# Reading a nanobody interface, side chain by side chain

The target is a YCII-related domain-containing protein from Dothideomycetes fungi: MADSKQQWLCILPDGAGKLEKRMEVRPQHLEGVKPKFASGLVTMGGATLDEPVKEGEPMKINGSAMIVEADSEAEVKKLIESDIYYTTGVWDANKVQILPFKAAVWKGR

The starting binder is a nanobody of 113 residues: EVQLVESGGGVVQPGGSLRLSCVASRIIPRLTVMAWYRQTPGNQRDWLATISTSGNTNYADSVKGRFTVSRDNAKNTVYLQMNSLRPEDTALYYCRDLMREYWGQGTLVTVSS

Predicted complex (target, then binder):
């Protein structure tokens, strides 16, 4: 648990007009993330939104955020670049942010 | 109130075919990107196929070549044509409106001799 891989906060905006493509490949994206979450490589992942979710209405997703444990930024970049959202152009490669991260507080679900 | 209703499940012999339907209620005026999943007892739901609003499709490797997803937007309905069925295809089959994250109630498919 205190095994000391560096955490990285990844902010991954979608390109313009990519919402339908995102949803089209989202099941494949989630299948790729499952083993990474199970292994502890990805410890948090989610979609960012233009506005809060409204019951009955389509979600207005504009990107992703995740926390990754890796020894280097290069390893984080490999993980991002192998993701179907990256390879199909859902994520805007020019707006990827990879920030070293030190969690101060964390409440599980 | 019912949002998505699957139908067309039943018992079929190996090698047989079934066609599943998923119809939206009036709560969902227009289906979005739609997907089919299946679930066996004690396991998570497995993704099978996705269809975009314009008809673009993607399939899991386990069903590619055997299953075909299609849609009729005028009827607010999505279909799953299942051919060359195998005993391992026995499962509860669900449709999902991916942008609303709605699930149907499921329809049971049993493949046995």
């Amino acid at each position: 648990m205190a095994d000391s891989k560096q955490q990285w906060l990844c902010i991954l905006p979608d390109g313009a007009g990519k919402l339908e493509k995102r949803m089209e490949v989202r099941p494949q994206h989630l299948e790729g993330v499952k083993p990474k979450f199970a292994s502890g490589l990805v410890t948090m992942g989610g979609a960012t939104l233009d506005e809060p979710v409204k019951e009955g209405e389509p979600m207005k997703i504009n990107g992703s955020a995740m926390i990754v444990e890796a020894d280097s930024e290069a390893e984080v970049k490999k993980l991002i670049e192998s993701d179907i959202y990256y390879t199909t152009g859902v994520w805007d490669a020019n707006k990827v942010q990879i920030l070293p991260f030190k969690a101060a507080v964390w409440k599980g679900r | 109130e019912v949002q998505l209703v699957e139908s067309g499940g039943g018992v079929v012999q190996p090698g047989g075919s079934l066609r599943l339907s998923c119809v939206a209620s009036r709560i969902i005026p227009r289906l979005t990107v739609m997907a089919w999943y299946r679930q066996t007892p004690g396991n998570q739901r497995d993704w099978l196929a996705t269809i975009s609003t314009s008809g673009n499709t993607n399939y899991a490797d386990s069903v590619k070549g055997r299953f075909t997803v299609s849609r009729d937007n005028a009827k607010n309905t999505v279909y799953l044509q299942m051919n060359s069925l195998r005993p391992e295809d026995t499962a509860l089959y669900y449709c999902r409106d991916l942008m609303r994250e709605y699930w149907g109630q499921g329809t049971l498919v049993t493949v046995s001799s």

The site on the target joins a helical stretch, from Leu19 to Lys34, with a loop running from Glu55 to Met59. The nanobody meets it with its three variable loops, CDR1, CDR2 and CDR3, and part of its framework. Numbering is sequential along each chain, without an antibody scheme.

All structures and outcomes here come from computer prediction, and none from the bench. Each round makes replacements in the binder and compares the result with the working design, the best so far.

## Round 1: Val33→Lys

Val33, in CDR1, rests against the target's Glu20 and Met23. With an acid so near, what does Val33→Lys do?

The predicted effect is strongly negative, and the model cannot place the binder reliably. Lysine could in principle pair with glutamate, but its length and charge probably suit this close approach to methionine poorly.

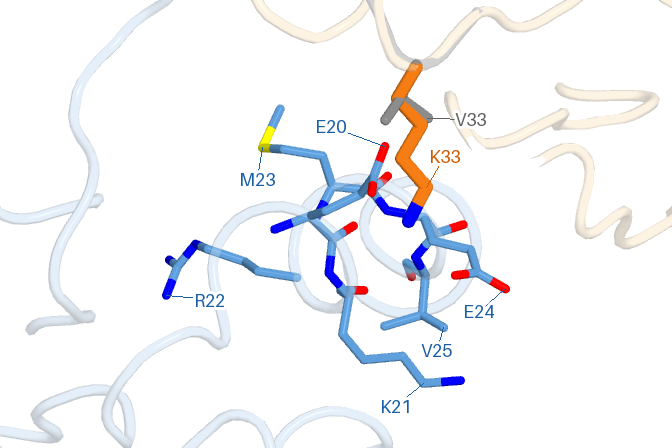
Val33→Lys laid onto the earlier pose near target Glu20 and Met23, with the old side chain gray, the new one orange and target residues blue. Each close-up shows one of several predicted models, with close polar atoms joined by dashes; the text goes by what most predictions agree on, which may be fewer bonds.

## Round 2: Glu101→Ala

Glu101, in CDR3, forms a salt bridge with the target's Arg26 and lies against its Met59. How does Glu101→Ala fare?

The variant is expected to be a weaker binder. Alanine keeps no lasting contact with the target, which suggests that the glutamate's charge, reach or both are useful.

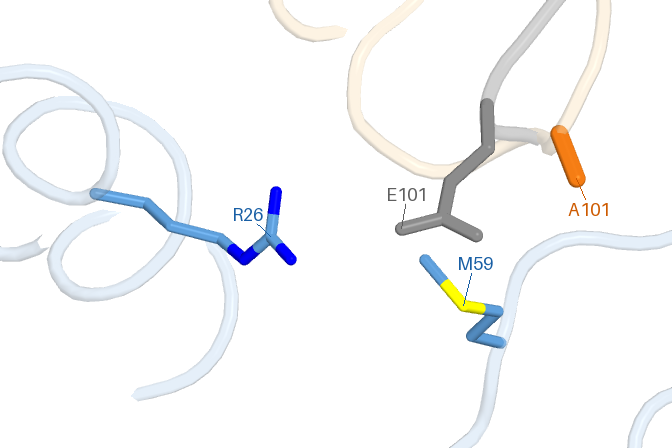
Glu101→Ala with target Arg26 and Met59.

## Round 3: Glu101→Trp

What if the same glutamate, with its ties to target Arg26 and Met59, gives way to a large ring in Glu101→Trp?

By the model, this variant is much less likely to bind. Tryptophan touches the target's Val53 and Met59, but the salt bridge is gone. Binder Asn58 also loses its hydrogen bond to target Glu24, and binder Arg100 stops leaning on target Gly56. The bulk seems to disturb other contacts without making up for the charge.

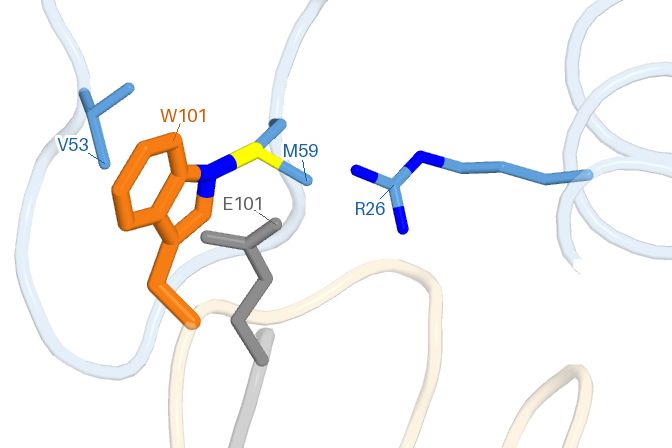
Glu101→Trp with target Arg26, Val53 and Met59.

## Round 4: Thr32→Ser

Thr32, in CDR1, touches the target's Pro58. Does removing a methyl group with Thr32→Ser matter?

The predicted effect is about neutral, and threonine stays. Serine has no steady hold on the target, so the proline contact appears to contribute little.

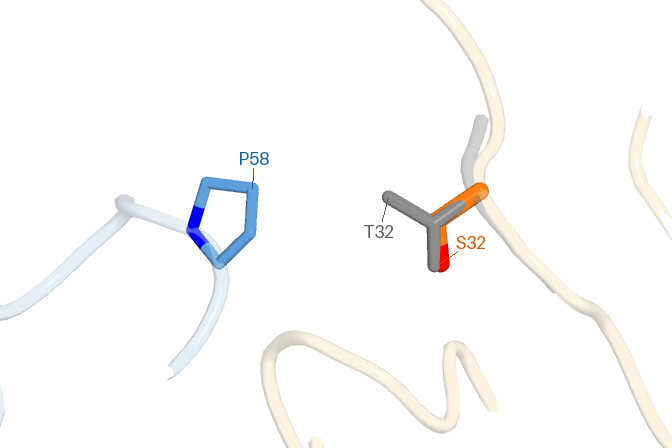
Thr32→Ser with target Pro58.

## Round 5: Ser52→Tyr

Ser52, in CDR2, sits against the target's Glu20. What comes of the larger side chain in Ser52→Tyr?

A far weaker binder is expected, with no dependable docking arrangement. The likely explanation is space: where a serine already reaches the helix, a ring may not fit.

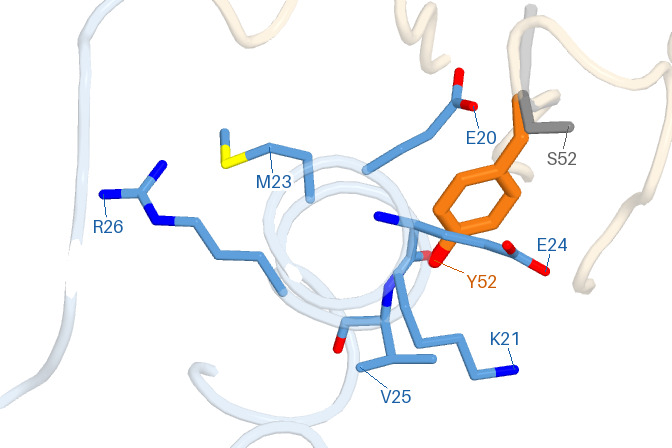
Ser52→Tyr laid onto the earlier pose near target Glu20 and Glu24.

## Round 6: Thr32→Gly

Return to binder Thr32, beside the target's Pro58. What happens when Thr32→Gly removes the side chain altogether?

The model sees essentially no change, and the working design remains the starting one. Glycine, like serine, makes no persistent contact, reinforcing the impression that this side chain is dispensable.

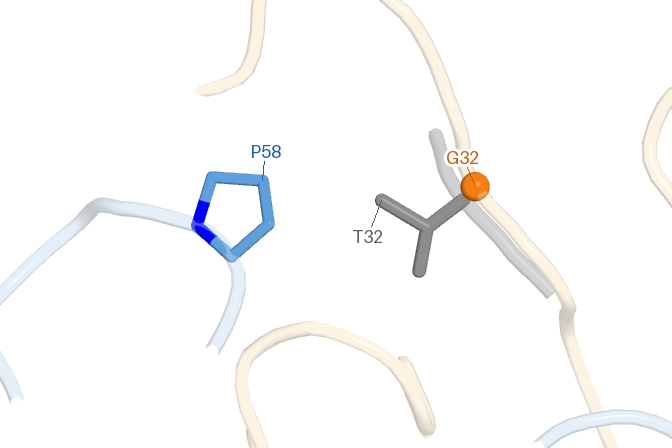
Thr32→Gly with target Pro58.

## Round 7: Thr53→Ser/Met99→Tyr

Thr53, in CDR2, touches the target's Glu20 and hydrogen-bonds to it through backbone and side chain. Met99, in CDR3, nestles among target Leu19, Met23 and Pro58, and shares a backbone hydrogen bond with target Met59. How does Thr53→Ser/Met99→Tyr compare?

The pair is more likely to bind, by the model, and becomes the working design. Ser53 keeps the hydrogen bonds with less packing, Tyr99 keeps methionine's partners, and binder Ser52 now touches target Glu24. The ring may fill the nonpolar patch better, but either replacement could be responsible.

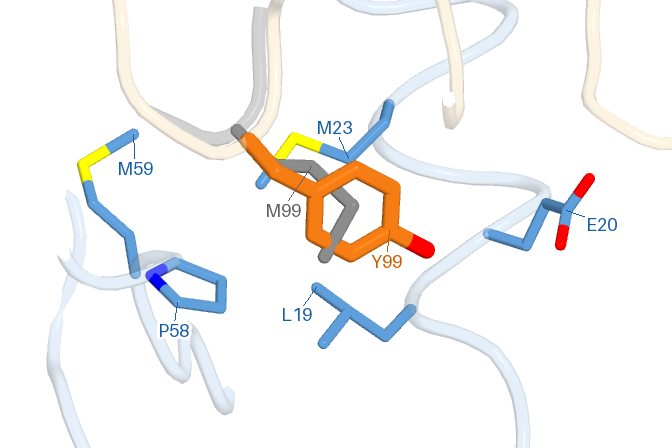
Met99→Tyr with target Leu19, Glu20, Met23, Pro58 and Met59.

## Round 8: Thr50→Ile/Arg100→Leu

Thr50, in CDR2, contacts the target's Glu24. Arg100, in CDR3, runs along the target loop from Gly56 to Pro58 and hydrogen-bonds to the Gly56 backbone. What follows when Thr50→Ile/Arg100→Leu makes both nonpolar?

The predicted effect is sharply negative, and the binder's position becomes uncertain. Isoleucine puts more hydrocarbon beside an acid, and leucine cannot supply arginine's side-chain hydrogen bond. Either or both could account for the drop.

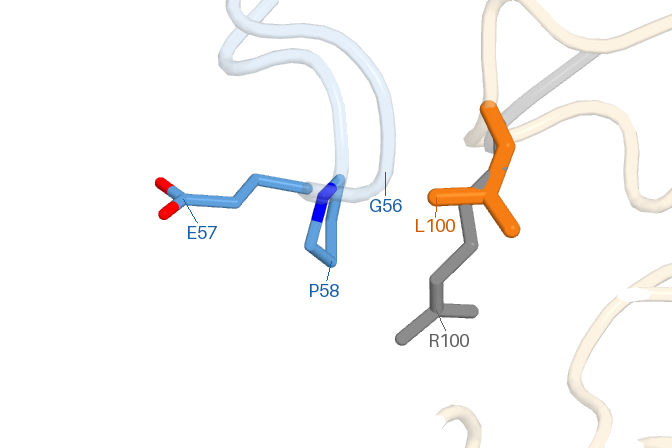
Arg100→Leu with target Gly56, Glu57 and Pro58.

## Round 9: Tyr99→Trp

Binder Tyr99 lies among the target's Leu19, Met23 and Pro58. How does the larger ring of Tyr99→Trp do there?

This variant is expected to bind much more weakly. Yet tryptophan touches the same residues and keeps the backbone bond to target Met59. The contacts do not explain the loss, though the ring's shape may fit less well.

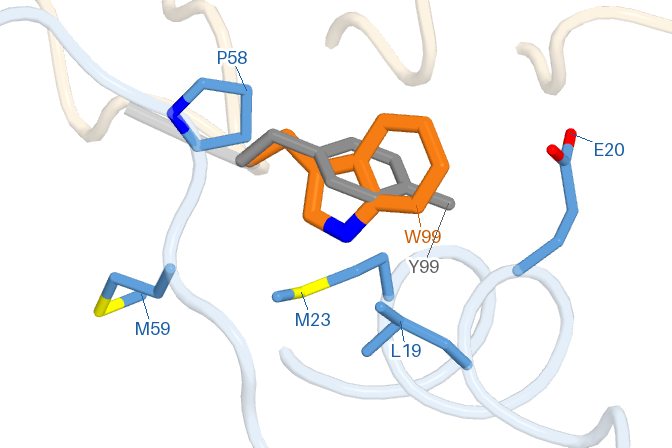
Tyr99→Trp with target Leu19, Glu20, Met23, Pro58 and Met59.

## Round 10: Arg100→Lys

Binder Arg100 follows the target loop and hydrogen-bonds to the backbone of Gly56. Arg100→Lys keeps the positive charge, so how do the two compare?

Lysine makes binding less likely, by the model. It still lies along the loop but lacks the hydrogen bond, and binder Tyr102 loses its hold on Gly56 too. Arginine's broad, flat tip seems to offer something that charge alone does not.

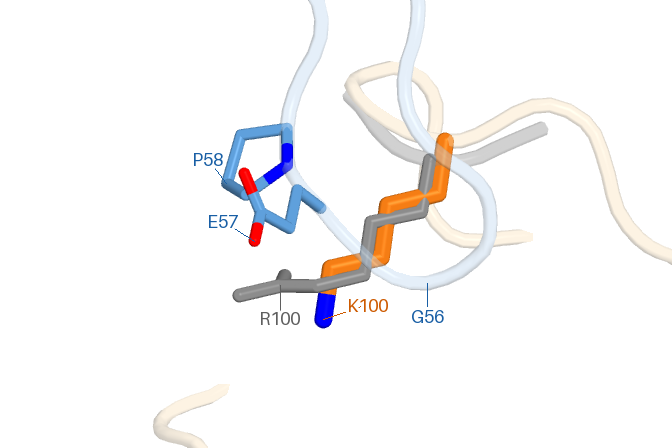
Arg100→Lys with target Gly56, Glu57 and Pro58.

## Round 11: Tyr99→Asp/Glu101→Tyr

Binder Tyr99 covers target Leu19, Met23 and Pro58, while binder Glu101 pairs with target Arg26. What if acid and ring trade places in Tyr99→Asp/Glu101→Tyr?

The predicted effect is heavily negative, and no trustworthy complex emerges. A charge now stands where the nonpolar patch was covered, and Arg26 is denied its partner. Both are plausible causes, and this round cannot separate them.

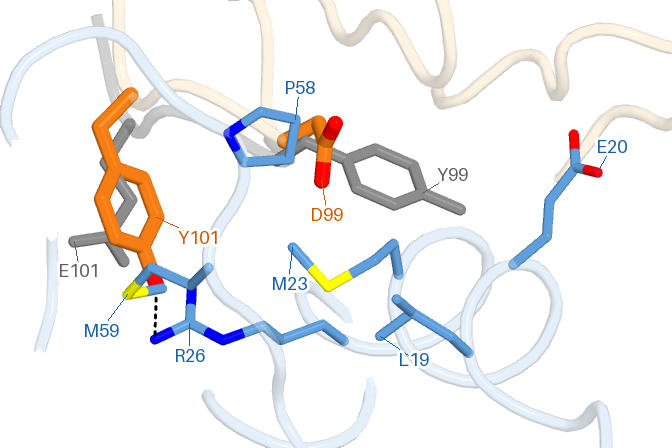
Tyr99→Asp/Glu101→Tyr with target Leu19, Met23, Arg26, Pro58 and Met59.

## Round 12: Tyr99→Val

Take binder Tyr99 again, against target Leu19, Met23 and Pro58. What does the small, nonpolar side chain of Tyr99→Val bring?

A much weaker binder is expected. Valine only grazes target Glu20, Met23 and Pro58, and the binder shifts. Its Val33 and Glu101 find new contacts, while its Ser53 loses the backbone bond to target Glu20 and its Asn58 the bond to target Glu24. Valine is probably too short to fill the patch.

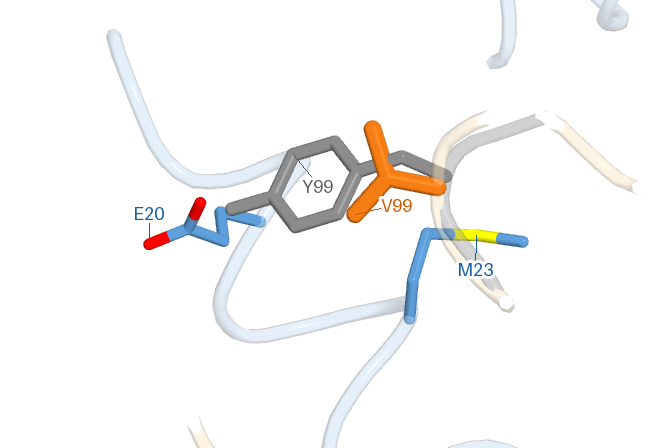
Tyr99→Val, with the old binder laid onto the new pose, near target Glu20 and Met23.

## Round 13: Leu31→Ile

Binder Leu31, in CDR1, has no regular contact with the target. What should we expect from its isomer, Leu31→Ile?

The predicted effect is positive, and Ile31 joins the working design. It makes no steady contact either, although binder Tyr102 regains a hydrogen bond to target Glu55 seen in the starting design. An indirect effect on loop shape is possible, but the contacts leave the cause open.

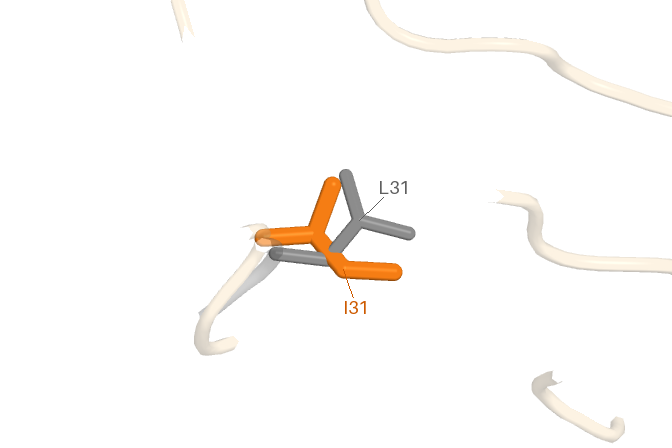
Leu31→Ile, with no target residue close enough to be drawn.

## Round 14: Tyr99→His

In the working design, binder Tyr99 now hydrogen-bonds to target Glu20 as well as covering Leu19, Met23 and Pro58. How does another polar ring, Tyr99→His, behave?

By the model, binding becomes far less likely. Histidine keeps the packing partners and the backbone bond to target Met59, but lacks the bond to Glu20, and binder Tyr102 lets go of target Glu55. A shorter, more polar ring may serve this patch less well.

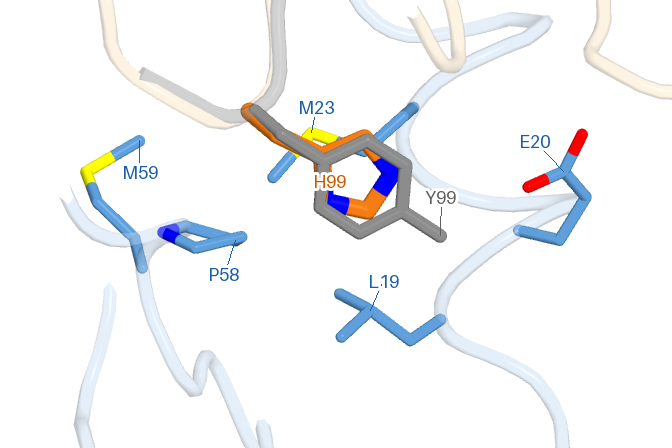
Tyr99→His with target Leu19, Glu20, Met23, Pro58 and Met59.

## Round 15: Leu98→Phe/Tyr102→Asn

In CDR3, Leu98 touches the target's Pro27, and Tyr102 hydrogen-bonds to target Glu55 and the Gly56 backbone. Where does Leu98→Phe/Tyr102→Asn lead?

The pair is expected to bind far more weakly, and the model settles on no convincing placement. Phenylalanine may crowd the helix, or asparagine may fall short of the loop. This round alone cannot assign the loss.

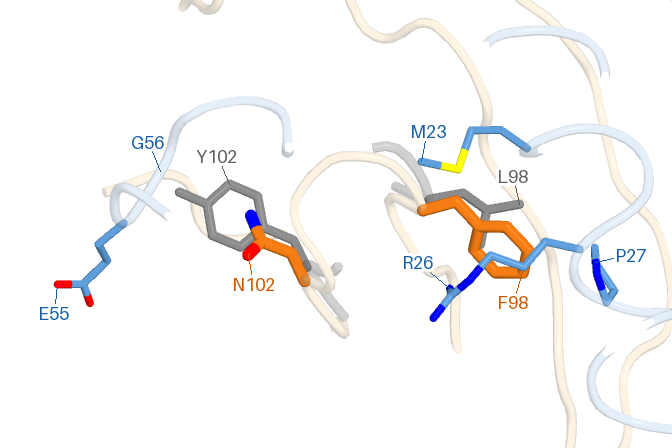
Leu98→Phe/Tyr102→Asn with target Met23, Arg26, Pro27, Glu55 and Gly56.

## Round 16: Leu98→Tyr

Now binder Leu98, against target Pro27, changes alone. What is the effect of Leu98→Tyr?

The predicted effect is strongly negative, again without a reliable placement. A ring here is enough to do harm by itself, which suggests limited room against the helix and fits the phenylalanine result.

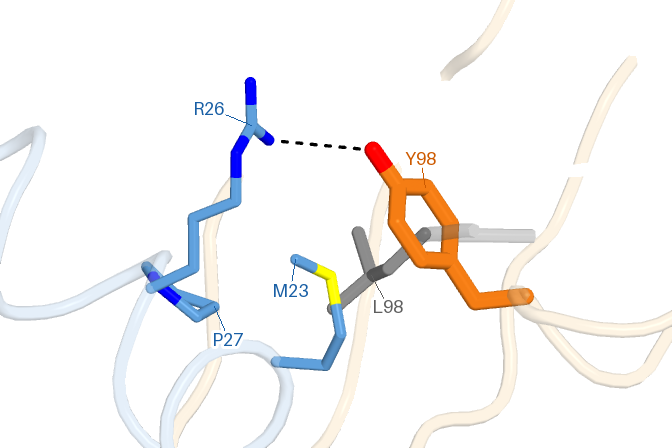
Leu98→Tyr with target Met23, Arg26 and Pro27.

## Round 17: Leu98→Ile

Leu98→Ile keeps the size of the side chain touching target Pro27 but moves its branch point. Does that matter?

The variant is expected to be a stronger binder and becomes the working design. Ile98 reaches target Met23 and Arg26 as well as Pro27. In the framework, binder Arg45 gains a backbone hydrogen bond to target Lys34, and binder Trp47 meets target Glu31. Branching nearer the backbone seems to seat the binder better along the helix.

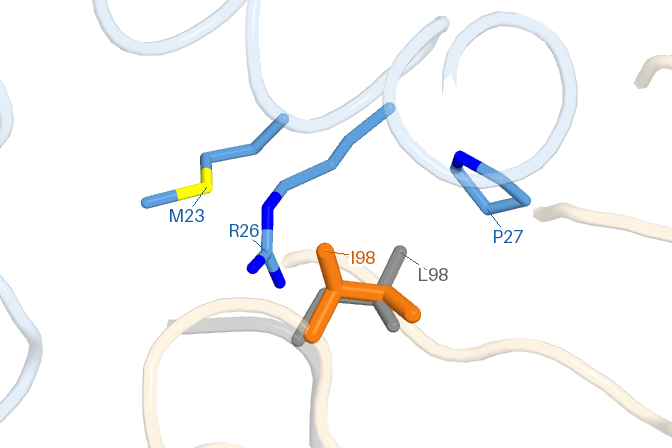
Leu98→Ile with target Met23, Arg26 and Pro27.

## Round 18: Ala35→Glu/Tyr99→Phe

Binder Ala35, in CDR1, just brushes target Pro27. Binder Tyr99 covers the nonpolar patch and hydrogen-bonds to target Glu20. How does Ala35→Glu/Tyr99→Phe fare?

It is much less likely to bind, by the model, which cannot position it with confidence. Glutamate may force bulk and charge into a small space, while phenylalanine lacks tyrosine's hydroxyl. Since they change together, we cannot tell whether the hydroxyl is needed.

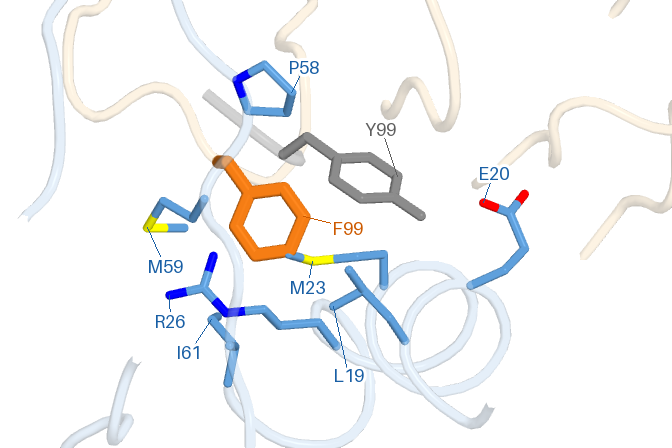
Tyr99→Phe laid onto the earlier pose near target Leu19, Glu20, Met23 and Pro58.

## Round 19: Tyr102→Ser

Binder Tyr102 lies against the target's Glu55 and Gly56 and hydrogen-bonds to both. What does Tyr102→Ser do?

The predicted effect is roughly nil, and tyrosine stays. Serine keeps no stable contact, and binder Asn58 loses its bond to target Glu24, so the contacts do not explain the even result. A visible hydrogen bond apparently need not be an important one.

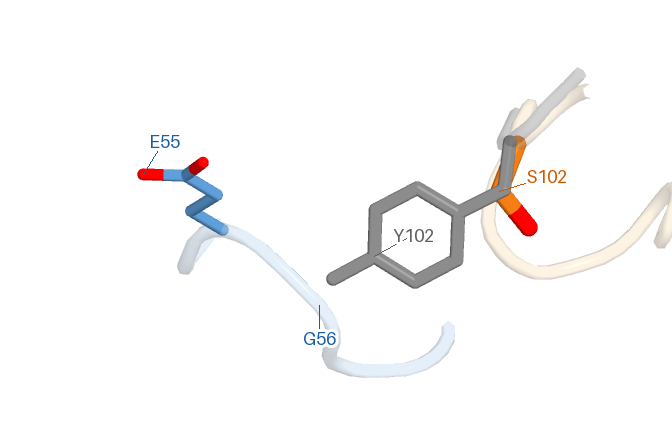
Tyr102→Ser with target Glu55 and Gly56.

## What does this target want from a binder?

The best design overall carries Leu31→Ile/Thr53→Ser/Leu98→Ile/Met99→Tyr. It is expected to be a far stronger binder than the starting nanobody, and its interface is modelled with confidence.

Its sequence is: EVQLVESGGGVVQPGGSLRLSCVASRIIPRITVMAWYRQTPGNQRDWLATISSSGNTNYADSVKGRFTVSRDNAKNTVYLQMNSLRPEDTALYYCRDIYREYWGQGTLVTVSS

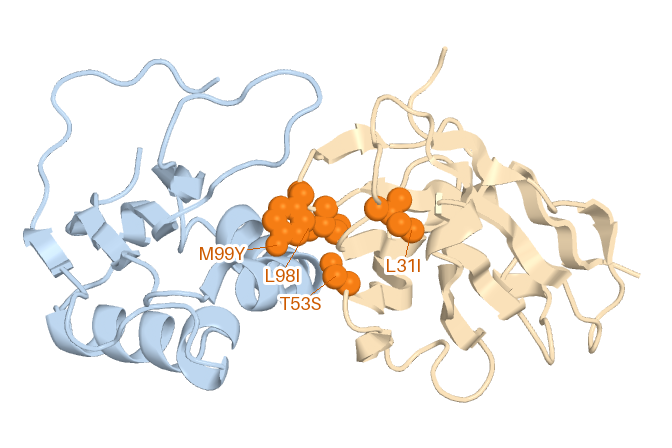
The whole final complex, with the target pale blue, the binder pale orange and the side chains that differ from the start as orange spheres.

The predictions favor a closely fitted CDR3, with binder positions 98 to 101 carrying the interface. Position 98 prefers a compact, branched side chain, isoleucine, against target Met23, Arg26 and Pro27. Position 99 does best with tyrosine, which covers target Leu19, Met23 and Pro58 and reaches Glu20, while its backbone pairs with Met59. Methionine is workable there, but tryptophan, histidine and valine fare badly. Position 100 favors arginine over lysine along the target loop, and position 101 favors glutamate opposite target Arg26.

Around this core, the favored design keeps valine at binder position 33 against target Met23, and small polar CDR2 residues facing target Glu20 and Glu24. Isoleucine at binder position 31 helps without steady contact, while positions 32 and 102 tolerate smaller side chains. The predictions argue against rings at binder positions 52 and 98, lysine at 33, and giving up the acid at 101.